The target was a DUF3088 domain-containing protein from Alphaproteobacteria: MNATQDRLFLLKQGFESPDYPGQRFFCWHCALLDGLLLTYPELTRKLSVERIEWSGPRKKIIALVGENNQSLPLLLLPQGETSVHQTGVFDGRSFISDKDAILQLLAERHGFPRLFPG

The starting binder was a 119-residue nanobody (VHH): QVQLVESGGGLVQAGGSLRLSCAASGSILSINYAGWYRQAPGKQRELVAAINSDGSTNYADSVKGRFTISRDNAKNTVYLQMNSLKPGDTAVYYCNLILKLSSRRGRYWGQGTQVTVSS

The two are predicted to dock like this:
């Protein structure tokens, strides 16, 4: 399943931080993507989505794209695939760690609507 | 503000070599990502080589072993050494940099430089 699909990693919403005890937060970049996924579930059949806990270190992300690229949202391309929207490479795989570049890829490869200009 | 200057393209015989350069000017703190892409007539732009800030690289299968991407962070410059060139390497080559500026990051594309490999 996941070996041939784009893999989208999002921060699990409603997270807590030790810096702000007792408060719950969301990441607005990941929340925007969650909104698109909820609105267009029919467009996600070739897209793998996984939610990652906020607390570091994010061992799964580190193993996939390296210690210095732990930010979310993250899109990992299948082995051997590339994109003009990619923002990094690690261990021979291409990835995108920029919300706007992820949106462009989702529109082009998965048929999601484009961000309204303005 | 930020400008990318590509150089090193041109006409070369098969089996020859070229070295492309992509120099970024402006108030640049670092290069976070660099990629060389190419586009032949009637084809989509494709990745040729990429290098991450940690030195990790990736190459298209068609150029592996012949092309080498490198960078000089002091000069804010990225290079593509192209050896054993083939007519199939004929394309416009574009550099793509993600640069860290004072308060943000930005993606920048070069204007493209023609590489023509004659048989």

The site centred on target residues Thr82 to Phe95, where a loop runs into a pair of short strands. Binder framework residues Tyr37, Arg45, Leu47 and Trp109 met the target loop from Thr82 to Val84, and CDR3 continued along it to Thr87. CDR1 lay against target Gln86 to Gly88, and CDR2 against Gly88, Val89 and Gly92. Numbering is sequential along each chain and follows no antibody scheme.

All structures and binding effects here were predicted by a model, and experiments might show otherwise.

## Trial 1: T57L

The CDR2 substitution T57L was predicted to destabilize the complex severely relative to the start. Binder Thr57 had only grazed target Val89 and Gly92, and with leucine the nanobody could not be placed reliably. Such faint contacts did not explain so large a loss. The starting design remained the running best.

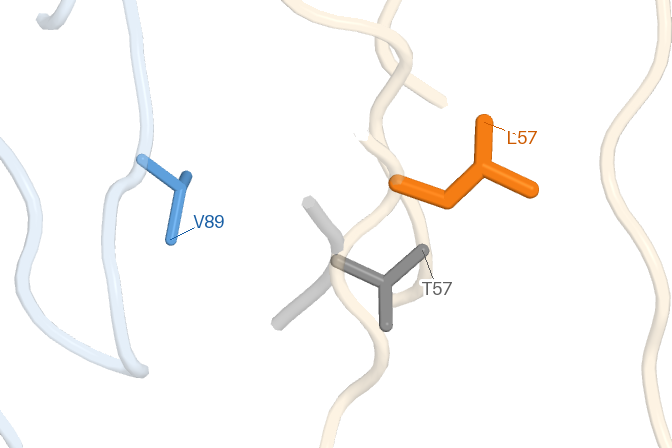
T57L beside target Val89, with the old side chain in gray, the new one in orange and the target in blue. Here and below, any dashes link polar atoms that lie close in one sampled model; a bond that most other predictions lack is treated as absent in the text.

## Trial 2: Y33G and S56V

Together, Y33G in CDR1 and S56V in CDR2 were predicted to be strongly deleterious. Binder Tyr33 had hydrogen-bonded to target Gln86 and rested on Thr87 and Gly88, while binder Ser56 lay against target Val89. The variant had no dependable pose and was dropped. Losing the aromatic ring was a plausible cause, but the two substitutions could not be separated here.

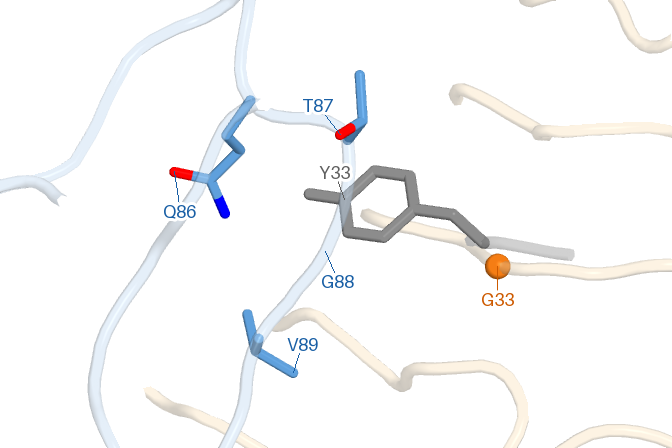
Y33G overlaid on the earlier pose, with target Gln86, Thr87, Gly88 and Val89.

## Trial 3: Y33T

Y33T alone was predicted to destabilize the complex greatly, and was not kept. No credible binding arrangement replaced the tyrosine's contacts with target Gln86 to Gly88. Threonine also carries a hydroxyl, but its short, branched side chain probably could neither reach Gln86 nor cover the strand as a flat ring did.

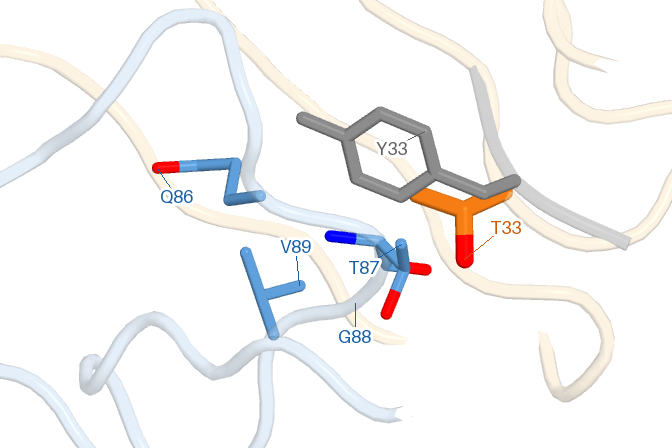
Y33T on the earlier pose, facing target Gln86 to Val89.

## Trial 4: I51T and T57L

The CDR2 pair I51T and T57L was predicted to be beneficial, and both were carried forward in a new running best. Binder Ile51 had made no consistent target contact, whereas Thr51 brushed target Val89. Binder Leu57 stayed at the fringe of target Val89 and Gly92, as threonine had.

Since T57L alone had fared so poorly, I51T made the difference in the presence of Leu57. The contacts did not show why. Position 51 usually faces into the nanobody beneath CDR2, so a smaller residue there may have let the loop settle differently around the leucine.

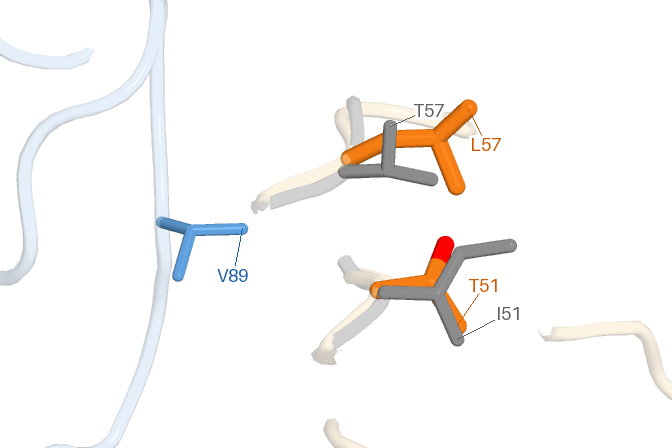
I51T and T57L near target Val89.

## Trial 5: Y33F

Against the new running best, Y33F was predicted to be deleterious and was set aside. Binder Phe33 still lay on target Thr87 and Gly88, but both the hydrogen bond and the packing with Gln86 were gone. This suggested a division of labour within the CDR1 tyrosine: the ring was enough to preserve the pose, and the hydroxyl added a useful polar link.

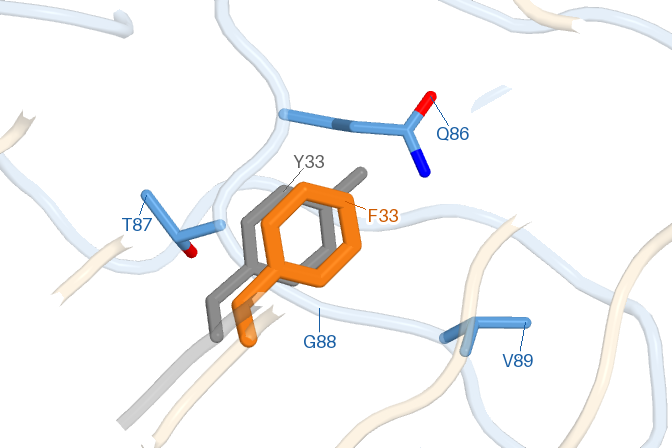
Y33F with target Gln86, Thr87, Gly88 and Val89.

## Trial 6: I98T and R107I

Combining I98T and R107I in CDR3 was predicted to be highly deleterious. Binder Ile98 had leaned on target Thr87, and binder Arg107 had hydrogen-bonded to the backbone of target Val84, His85 and Gln86 while lying against His85. The variant's placement was uncertain, and it was discarded. Threonine offers less nonpolar surface at position 98, and an isoleucine side chain at 107 cannot donate hydrogen bonds, so either change could have contributed.

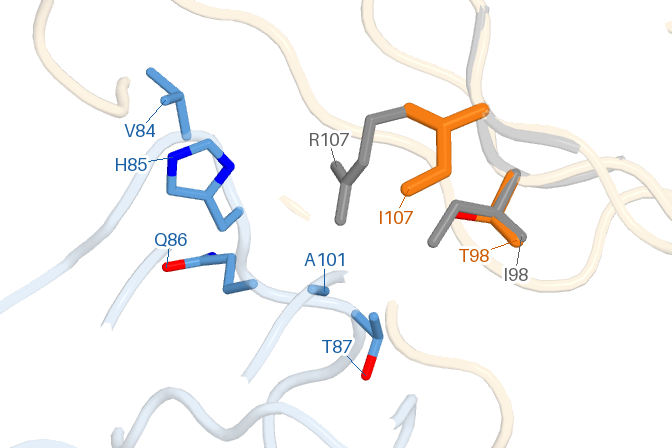
I98T and R107I superimposed on the earlier pose, with target Val84 to Thr87 and Ala101.

## Trial 7: N52M

N52M, in CDR2, was predicted to destabilize the complex sharply, leaving the running best unchanged. Binder Asn52 had fitted against target Gly88 and Val89 and hydrogen-bonded to the Val89 backbone. Methionine gave no trustworthy pose. Its longer, nonpolar side chain probably left that backbone group without a partner.

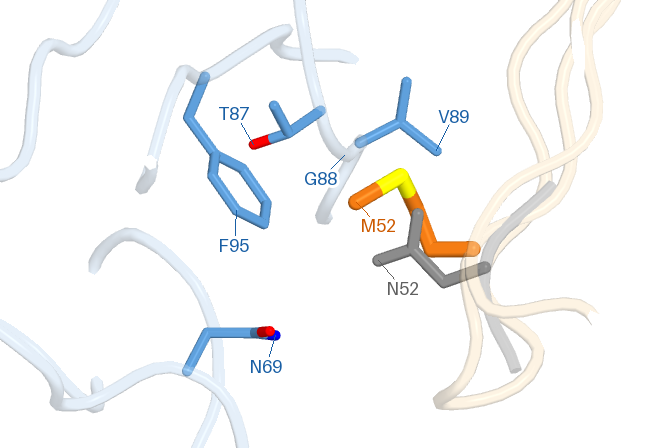
N52M laid onto the earlier pose, among target Asn69, Thr87 to Val89 and Phe95.

## Trial 8: R107G

The single substitution R107G was predicted to be severely deleterious and was rejected. Glycine removed the CDR3 side chain that had engaged the target backbone from Val84 to Gln86, and no well-defined complex emerged. With binder Ile98 intact, the loss could be assigned to position 107. Arginine's guanidinium group suits a run of backbone carbonyls, though glycine may also have loosened the binder loop.

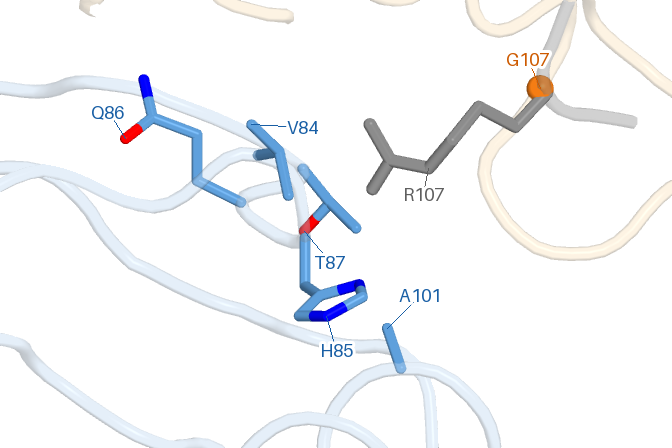
R107G on the earlier pose, beside target Val84 to Thr87 and Ala101.

## Trial 9: N52F and R107F

Introducing N52F with R107F was predicted to destabilize the complex, and neither was retained. The nanobody adopted a different pose, with binder Phe52 against target Glu42, Thr44 and Arg45, and binder Phe107 against target Pro41. Neither ring could reproduce the former hydrogen bonds to the target backbone at Val84 to Gln86 and Val89. Because the binder had moved, the milder loss here was no evidence that the original site tolerated phenylalanine.

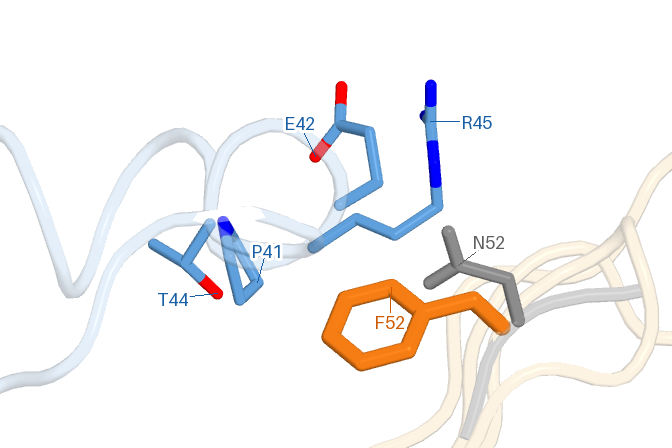
N52F with the old binder laid onto the new pose, near target Pro41, Glu42, Thr44 and Arg45.

## Trial 10: Y33G

Y33G, this time with Ser56 unchanged, was predicted to be strongly deleterious. The contacts of binder Tyr33 with target Gln86, Thr87 and Gly88 gave way to an unresolved pose, and tyrosine was kept. Removing this side chain was therefore sufficient for a large loss. Glycine and threonine had both forfeited the pose while phenylalanine held it, which pointed to the ring as the main requirement.

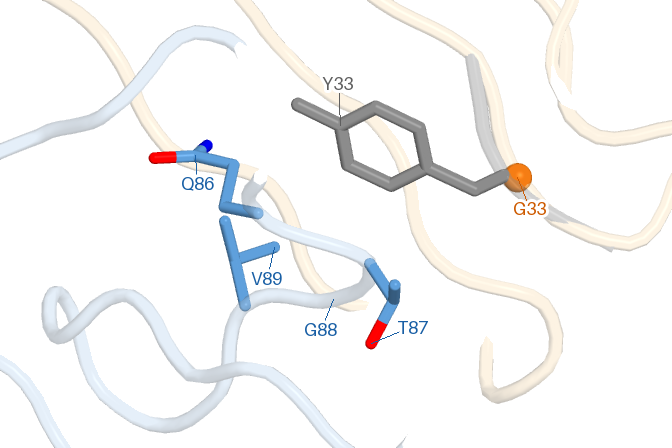
Y33G superimposed on the earlier pose, opposite target Gln86 to Val89.

## Trial 11: R107H

R107H was predicted to destabilize the complex by a wide margin, so arginine stayed. The variant could not be positioned with confidence. Histidine can donate hydrogen bonds, but it is shorter than arginine and mostly uncharged at neutral pH. The target backbone from Val84 to Gln86 apparently called for more reach, charge or donor capacity than it offered.

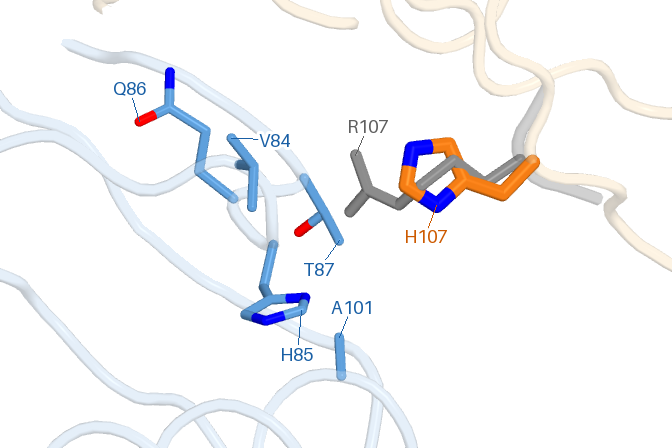
R107H overlaid on the earlier pose, with target Val84, His85, Gln86, Thr87 and Ala101.

## Trial 12: N52G

In CDR2, N52G was predicted to be highly deleterious and was not adopted. Glycine left no side chain to meet target Gly88 and Val89, and the binding mode became uncertain. Since a smaller residue had now fared poorly as well as a larger one, crowding alone seemed unlikely to explain this position's sensitivity.

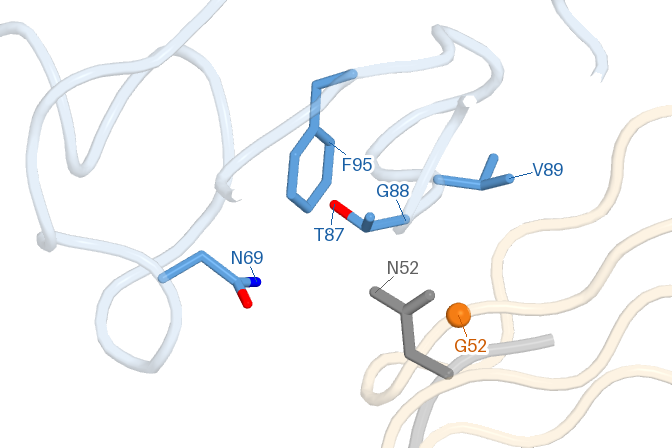
N52G with target Asn69, Thr87, Gly88, Val89 and Phe95.

## Trial 13: T51I and I98G

The reversion T51I, paired with I98G in CDR3, was predicted to destabilize the complex greatly. Binder Thr51 had skimmed target Val89 and binder Ile98 had sat against target Thr87, but the variant found no reliable pose and was dropped. The reversion recreated the unfavourable Ile51 and Leu57 combination of trial 1, so the loss could not be pinned on position 98.

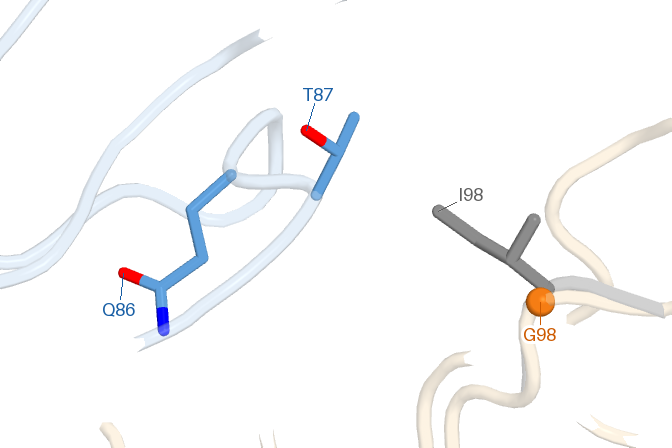
I98G on the earlier pose, next to target Gln86 and Thr87.

## Trial 14: N52S

N52S was predicted to be severely deleterious, and the running best stood. Although serine is small and polar, it produced no convincing pose. Its hydroxyl may have fallen short of the target Val89 backbone. Taken with the methionine, glycine and phenylalanine variants, this suggested that both the length and the amide of binder Asn52 mattered.

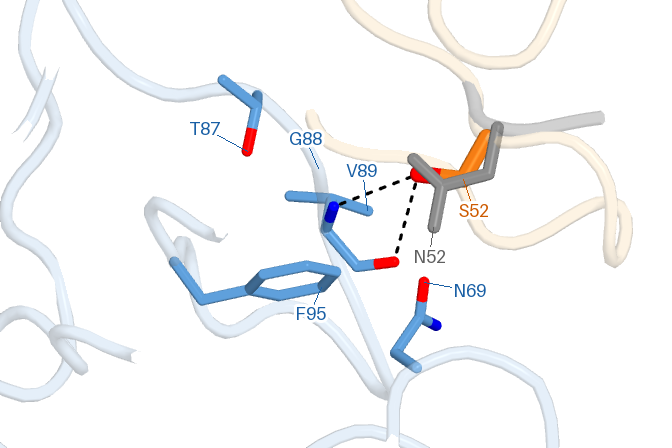
N52S among target Asn69, Thr87 to Val89 and Phe95.

## Trial 15: A50P

At the start of CDR2, A50P was predicted to destabilize the complex strongly. Binder Ala50 had made only glancing contact with target Gln86 and Val89, and the proline variant, lacking a settled pose, was discarded. Proline restricts the backbone and has no amide hydrogen, so it may have distorted the binder strand leading to Asn52.

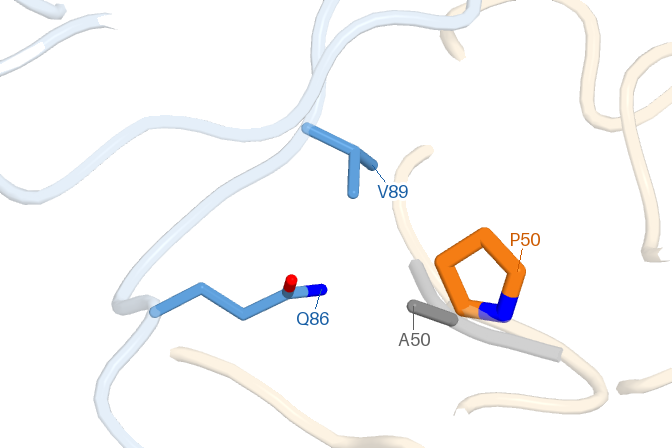
A50P laid onto the earlier pose, near target Gln86 and Val89.

## Trial 16: D54N

The CDR2 substitution D54N was predicted to be highly deleterious and was left behind. Binder Asp54 had lain just within reach of target Asn68 and Asn69, and with asparagine no dependable placement was found. The substitution removed a negative charge while nearly preserving shape. An effect on the CDR2 turn was possible, but the contacts did not account for the result.

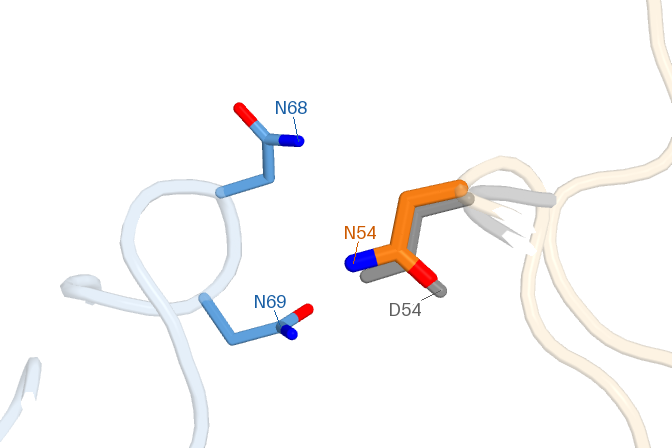
D54N beside target Asn68 and Asn69.

## Trial 17: N58L

At the end of CDR2, N58L was predicted to stabilize the complex, and the variant became the running best. Binder Asn58 had rested on target Val89 and Gly92 without a hydrogen bond to either. Leu58 kept those contacts and also reached target Arg93. A nonpolar side chain of similar size probably suited the valine and the aliphatic part of the arginine better than an amide did.

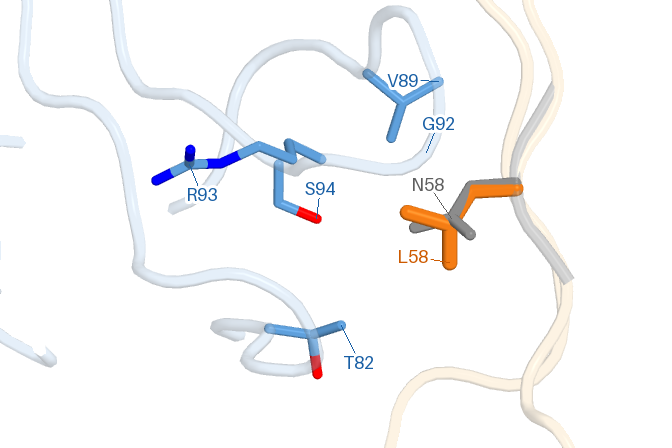
N58L with target Thr82, Val89, Gly92, Arg93 and Ser94.

## The final design

The best design overall carried I51T, T57L and N58L: QVQLVESGGGLVQAGGSLRLSCAASGSILSINYAGWYRQAPGKQRELVAATNSDGSLLYADSVKGRFTISRDNAKNTVYLQMNSLKPGDTAVYYCNLILKLSSRRGRYWGQGTQVTVSS

Together these substitutions were predicted to stabilize the complex greatly relative to the start, although the modelled interface was only moderately confident. The starting hydrogen bonds were preserved, and binder Ala50 now sat against target Val89.

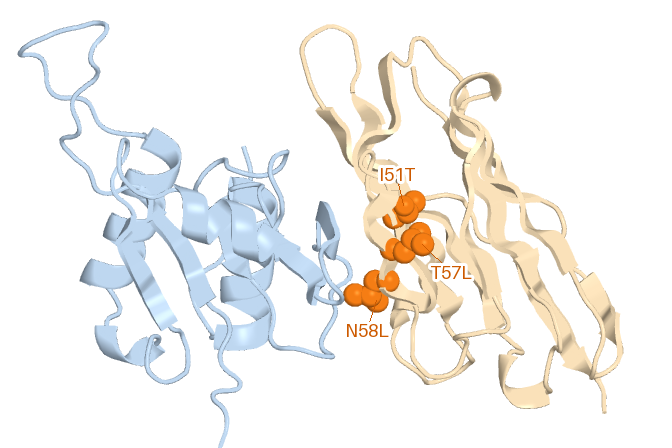
The whole final complex, with the target in pale blue, the binder in pale orange and the side chains changed from the start as orange spheres.

## What this target wants from a binder

The predictions favored a binder whose Tyr33, Asn52 and Arg107 carried the interface along target Val84 to Val89, with much of the hydrogen bonding directed at the target backbone. Position 33 needed an aromatic ring over target Thr87 and Gly88, preferably with a hydroxyl for Gln86. Position 52 did best with asparagine's short amide, and position 107 with arginine's long, charged donor group. Binder Ile98 was never changed alone and the framework contacts were never varied, so their individual importance remained open.

The predicted gains came in CDR2 around target Val89: a nonpolar leucine at binder position 58, and threonine at 51 together with leucine at 57. The predictions argued against pairing Leu57 with Ile51, placing proline at 50 or exchanging Asp54 for asparagine, even though those positions made little target contact. Most consistently, they disfavored replacing Tyr33, Asn52 or Arg107, even with chemically similar residues.